A surface made of exposed strands and a greasy terminal tail sets a binder two chemical tasks: to cover nonpolar side chains, and to find partners for the backbone and charged groups among them. That was the problem facing a nanobody at this site on human Na(+)/H(+) exchange regulatory cofactor NHE-RF1.

Target sequence: GMLPRLCCLEKGPNGYGFHLHGEKGKLGQYIRLVEPGSPAEKAGLLAGDRLVEVNGENVEKETHQQVVSRIRAALNAVRLLVVDPETSTTL

Starting nanobody: QVQLQESGGGLVQPGGSLRLSCAASGFTFSDALMSWVRQAPGEGREWVSFIPFLSGRPYYADSVKGRFTIARDNVKNTLYLLMDSLKSDDTAVYYCAKGEVVRSRRPRPYWGQGTQVTVSS

Modelled complex:
């Protein structure tokens, strides 16, 4: 999409239902997969989205493990600021 | 109801400056993800800048970095875009947009009517 999106996810019985992807030797994480019927899908998260902020903290220069830790630190909910791949190339 | 009204556009020479304003009402401005988007003649809309409410951190498209500054005034419920070193490629209608806080499958962004910026020698 043309606009950044703030996706508000509430943890379900099987988690949030998305998978992160990072390229070796590069910074930044993308959404690799969004499980059908999941909180992630309901919150509008899309495969290919670049993750910009987790709960208001910029994660563009963080490693995969650092980003995962931030997401797991949230107990029952997380707010993800994302941009699509075309927007991310202009950031 | 959500209302966004842009102003401050006009005709300016290359190298010139403009300040765009977006007056907002009908929602809690301080809790909003606010953006500027532009559309040049015959082209699709291009993202320019956004400022999320959680971080307050401004973000810019590469084409405008170092030349444009986004700012929000949560007291006046106004979003600004300060444009310096304007180029002919900046000619476009500039729209203020309230971004999506997605809690369901069918969120709808809100747009203003736009303000024309024309950079011409």
């Amino acid at each position: 999409g043309m606009l950044p999106r703030l996706c508000c996810l509430e943890k379900g019985p099987n988690g949030y239902g998305f998978h992160l992807h990072g390229e070796k030797g590069k910074l930044g994480q993308y959404i690799r997969l969004v499980e059908p019927g999941s909180p992630a899908e309901k919150a509008g998260l899309l495969a290919g989205d670049r993750l910009v902020e987790v709960n208001g903290e910029n994660v563009e220069k963080e490693t995969h493990q650092q980003v995962v830790s931030r997401i797991r630190a949230a107990l029952n909910a997380v707010r993800l600021l994302v941009v699509d791949p075309e927007t991310s190339t202009t950031l | 109801q959500v209302q966004l009204q842009e102003s401050g556009g006009g005709l300016v020479q290359p190298g010139g400056s403009l300040r765009l304003s977006c007056a907002a009402s009908g929602f809690t401005f301080s809790d909003a993800l606010m953006s500027w988007v532009r559309q040049a003649p015959g082209e699709g809309r291009e993202w320019v800048s956004f400022i999320p409410f959680l971080s307050g951190r401004p973000y810019y498209a590469d084409s405008v970095k170092g030349r444009f500054t986004i700012a929000r005034d949560n007291v006046k419920n106004t979003l600004y875009l300060l444009m310096d070193s304007l180029k002919s490629d900046d000619t476009a209608v500039y729209y203020c947009a309230k971004g999506e806080v997605v809690r369901s499958r069918r969120p709808r962004p809100y747009w203003g009517q736009g303000t024309q910026v024309t950079v011409s020698s």

Every structure and ranking here came from computational prediction, with nothing measured at the bench. Numbering is sequential along each chain, without an antibody scheme.

At the start, the nanobody's framework and CDR3 covered the target's tail at M2 and L3, while CDR3 also paired with the strand carrying L6 and C8. CDR1 lay against target P4, R5 and L81, and CDR2 reached across V83 and L81 to the polar E53 and N58.

## Round 1: P52H

P52H, in CDR2, ranked far worse than the starting design. The proline had rested against target L81, and with histidine the complex could not be modelled reliably. A larger, polar ring probably suited neither the leucine nor the shape of the loop.

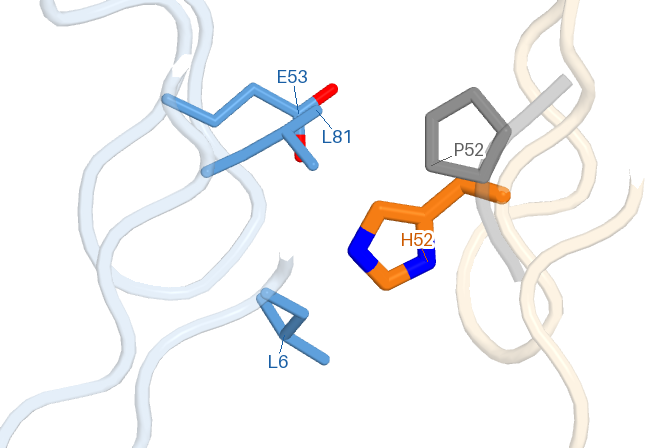
P52H is shown with the old side chain gray, the new one orange, and target L6, E53 and L81 blue. These views use one predicted model apiece and draw its polar contacts as dashes; a bond that most other predictions lack is treated as absent in the text.

## Round 2: F53M

Next door, F53M also ranked far worse. Phenylalanine had covered target L6, whereas methionine left the nanobody's placement uncertain. Both are nonpolar, so the ring's rigid shape may have been what mattered.

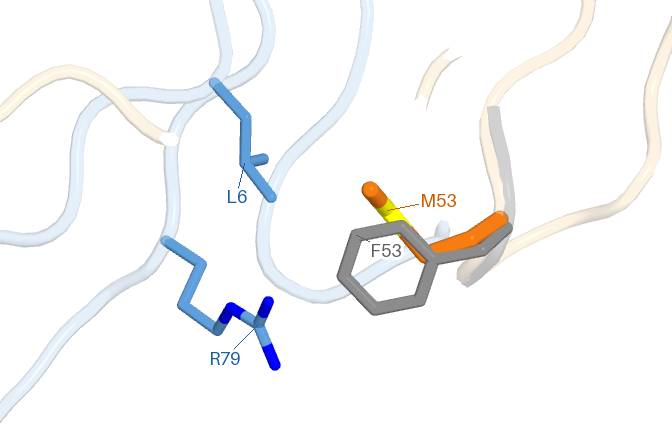
F53M is shown beside target L6 and R79.

## Round 3: G99I

The CDR3 substitution G99I ranked worse. Glycine had made no lasting contact, and isoleucine reached target L3. However, binder L33 lost target R5 and L81, and binder R45 lost M2, suggesting that the added bulk disturbed the surrounding fit.

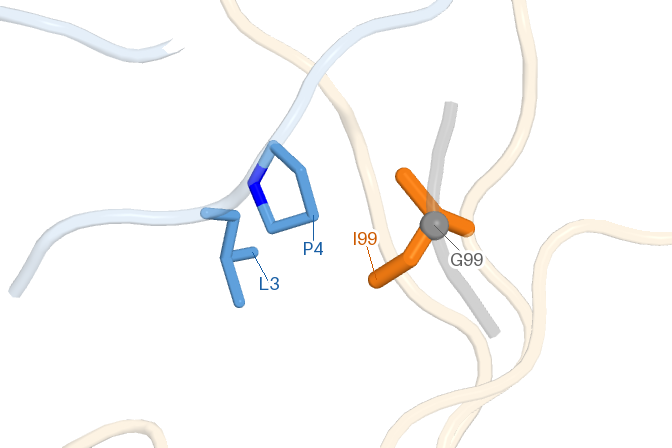
G99I appears with target L3 and P4.

## Round 4: D31E

With D31E in CDR1, the design ranked better and became the incumbent. Neither acid engaged the target consistently, and the only contact change was that binder W47 left target L91. The contacts did not explain the gain.

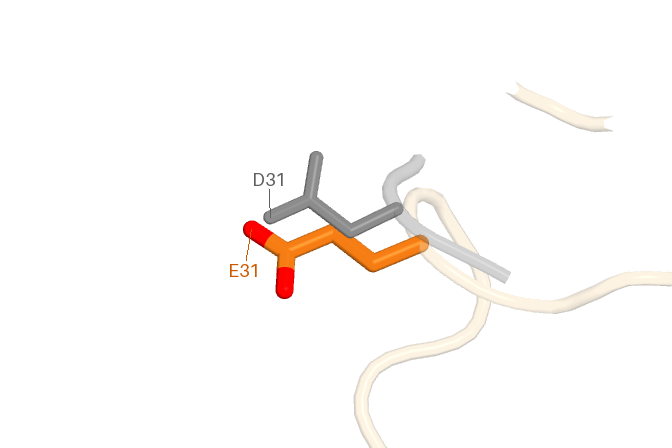
D31E is shown with no target residue near enough to draw.

## Round 5: S35F

S35F, also in CDR1, ranked far worse than the new incumbent. Serine had only grazed target L3 and P4, while phenylalanine pressed against both. Binder V101 gained target C8, but binder L33 lost P4, and binder E100 and V102 lost their backbone hydrogen bonds to L6. The ring seems to have acted as a wedge, loosening the strand pairing.

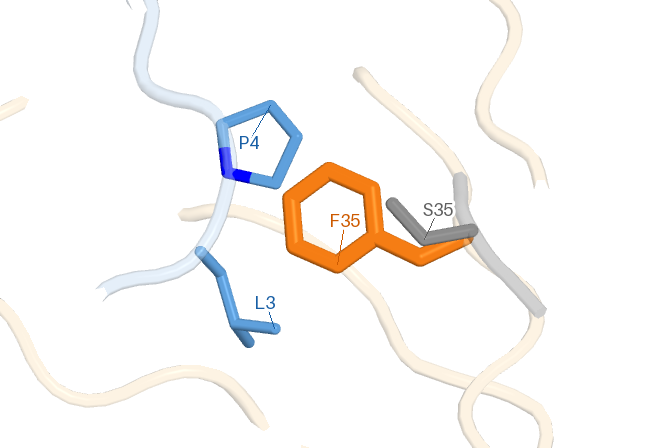
S35F is drawn next to target L3 and P4.

## Round 6: A97E

At the base of CDR3, A97E ranked far worse. Glutamate touched target L3 as alanine had, but the nanobody shifted. Its E100 lost the backbone bond to target L6, its V101 came off L6, and its R103 came off C8. A longer, charged side chain was presumably hard to accommodate against leucine.

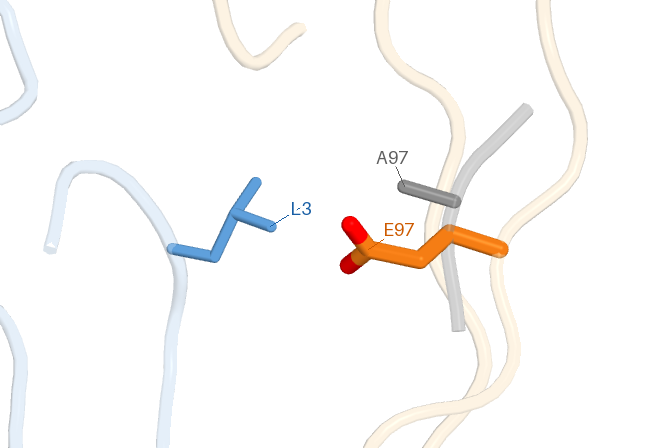
A97E is shown with target L3.

## Round 7: L33I

L33I ranked better, and this CDR1 substitution was carried forward with D31E. Isoleucine kept the contacts with target P4 and R5 but exchanged L81 for L6. The two isomers are similarly hydrophobic, so branching nearer the backbone probably gave a better fit to the L6 strand.

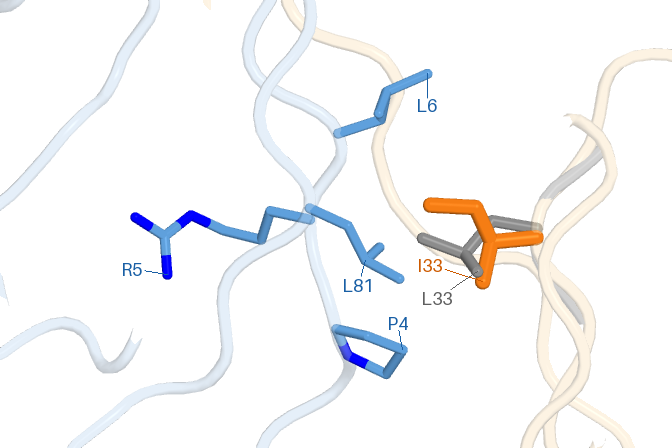
L33I appears among target P4, R5, L6 and L81.

## Round 8: L54F

In CDR2, L54F ranked far worse. Like leucine, phenylalanine met target L6 and G56, but it gave up R79. Over in CDR3, the E100 backbone bond to target L6 and the R103 contact with C8 also disappeared. The broader ring may have altered how the nanobody sat.

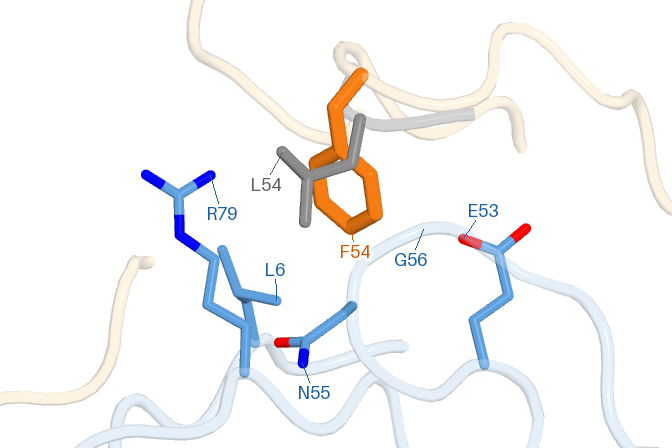
L54F is shown with target L6, E53, N55, G56 and R79.

## Round 9: P109V

P109V, late in CDR3, ranked worse. Valine preserved the contact with target L3, and binder R105 gained a salt bridge to target E41, but binder E100 lost its backbone bond to L6. Proline's rigidity may have helped position the loop, and the new ion pair apparently did not compensate.

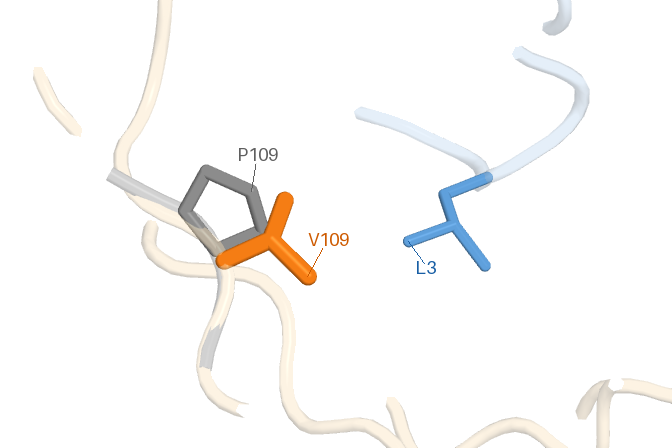
P109V is drawn beside target L3.

## Round 10: P107G

P107G ranked better and joined D31E and L33I in the incumbent. Neither residue at this CDR3 position held a contact with the target, but the neighbouring binder R106 now settled against target G44. Glycine's backbone freedom plausibly allowed that approach.

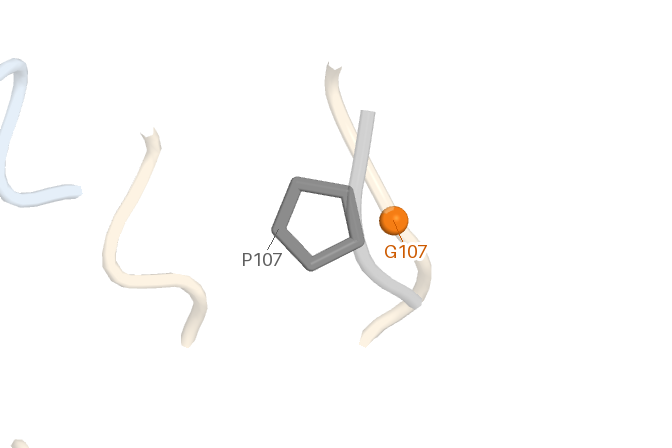
P107G is shown without target residues, as none lies close enough.

## Round 11: F50Y

The CDR2 substitution F50Y ranked about level with the incumbent and was not kept. Both rings lay on target P4 and V83, so the hydroxyl appeared to be tolerated without adding anything.

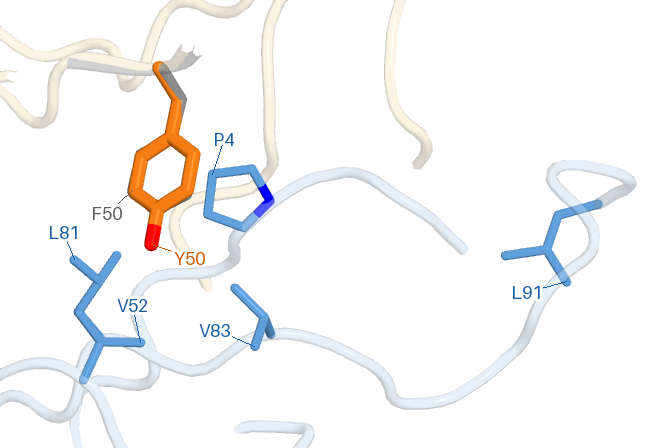
F50Y appears with target P4, V52, L81, V83 and L91.

## Round 12: K98F

A worse ranking followed K98F in CDR3. Lysine and phenylalanine each only brushed target L3. Binder R106 gained contact with target R5, but backbone bonds were lost from binder E100 to L6 and from binder V102 to both L6 and C8. The cost was probably indirect, arising through the loop's conformation.

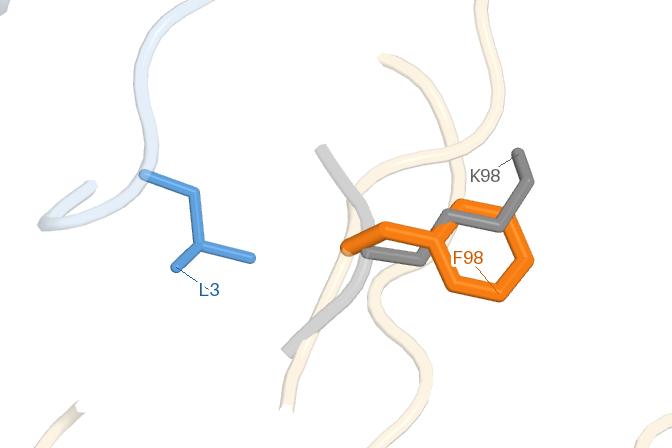
K98F is shown near target L3.

## Round 13: R57S

R57S, in CDR2, left the ranking essentially unchanged, and the incumbent stayed. Arginine had leaned on target N58, whereas serine just skimmed E53. The arginine's contact therefore seemed dispensable.

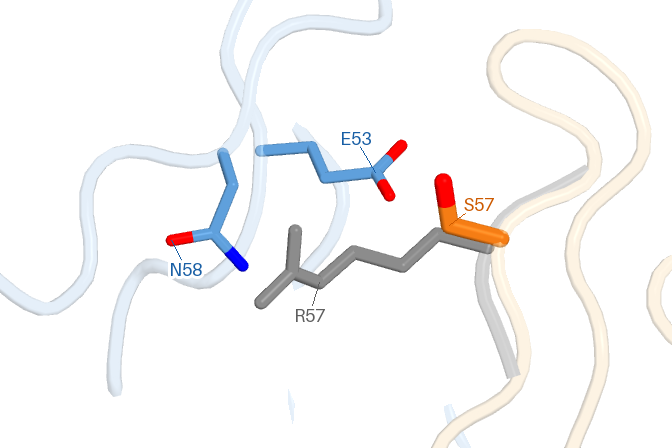
R57S is drawn with target E53 and N58.

## Round 14: R106D

The CDR3 charge reversal R106D ranked far worse. Arginine had touched target G44 while lying near the like-charged R5. An acid might have relieved that repulsion, but aspartate found no stable contact at all. Arginine's reach may have counted for more than the charge mismatch.

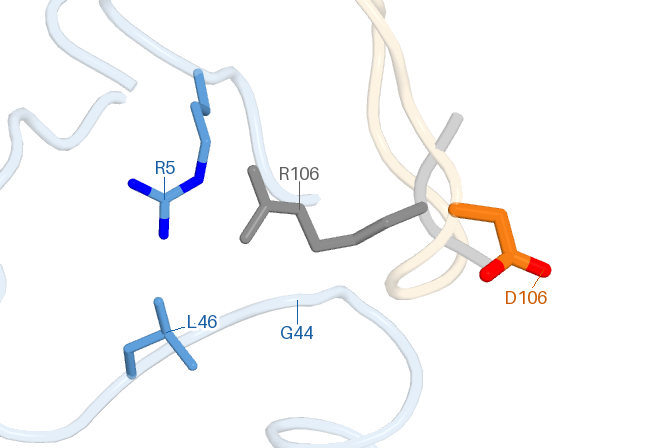
R106D is shown with target R5, G44 and L46.

## Round 15: V101F

V101F, in the strand-pairing stretch of CDR3, ranked far worse. The position kept its contact with target L6, but binder L54 moved off L6 and onto N55, and framework V37 and R45 both lost target M2. Crowding around L6 probably spread across the interface.

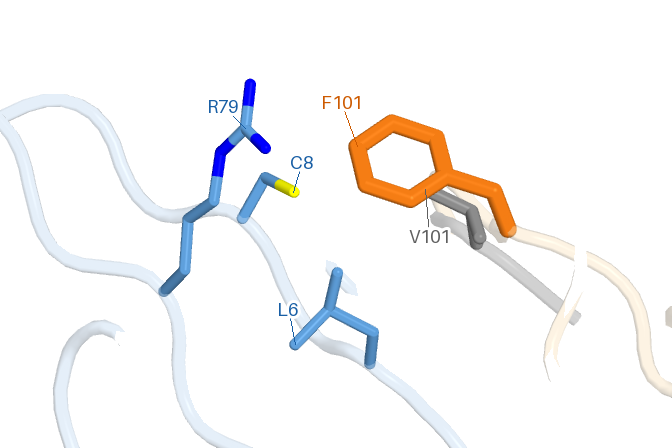
V101F appears beside target L6, C8 and R79.

## Round 16: F50I

Back in CDR2, F50I ranked far worse. Phenylalanine had spanned target P4 and V83, and isoleucine yielded no trustworthy arrangement of the complex. Since tyrosine had been tolerated, this position seemed to need an aromatic ring, with hydrophobicity alone falling short.

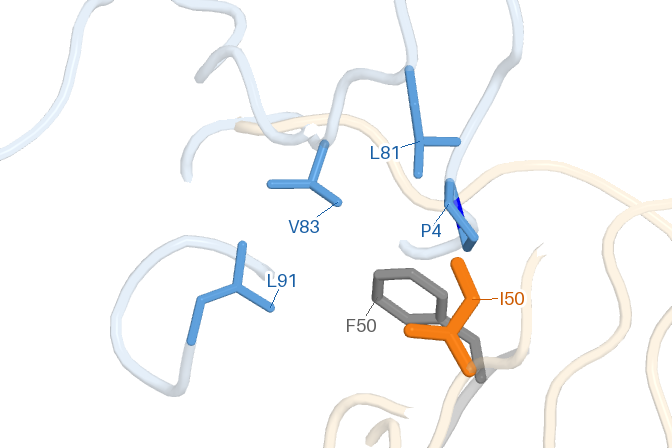
F50I is overlaid on the earlier design's pose, with target P4, L81, V83 and L91.

## The resulting design

The best design carried D31E, L33I and P107G. It ranked far better than the start, and its interface was predicted with confidence.

Final nanobody: QVQLQESGGGLVQPGGSLRLSCAASGFTFSEAIMSWVRQAPGEGREWVSFIPFLSGRPYYADSVKGRFTIARDNVKNTLYLLMDSLKSDDTAVYYCAKGEVVRSRRGRPYWGQGTQVTVSS

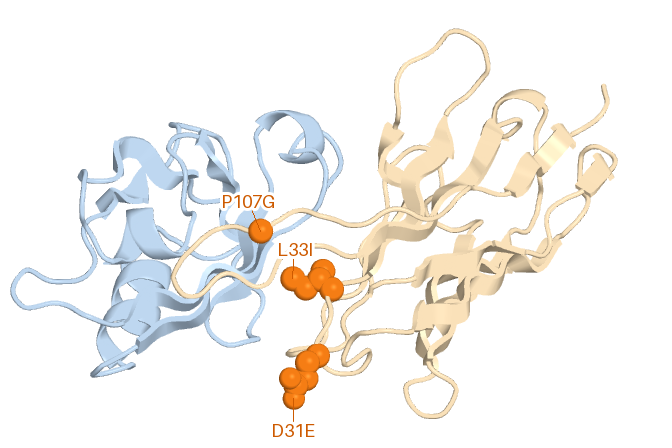
The whole final complex is shown with the target pale blue, the binder pale orange, and the side chains that differ from the start as orange spheres.

The predictions favored a binder that paired its CDR3 backbone, at E100 and V102, with target L6 and C8, and surrounded that pairing with closely fitted nonpolar groups. On the binder, that meant an aromatic ring at 50, proline at 52 and 109, phenylalanine at 53, isoleucine at 33, leucine at 54 and valine at 101. Binder S55 and Y59 supplied hydrogen bonds to the target's E53 and N58 patch, though neither was varied.

At the binder's margins, the models preferred glutamate at 31, a long arginine at 106 and a flexible glycine at 107, while 57 accepted arginine or serine. They disfavored extra bulk at 35, 54, 99 and 101, phenylalanine at 98, and the acids tried at 97 and 106. Above all, they argued against trading away strand pairing, since every variant that lost a backbone bond to target L6 ranked worse, whatever contacts it gained.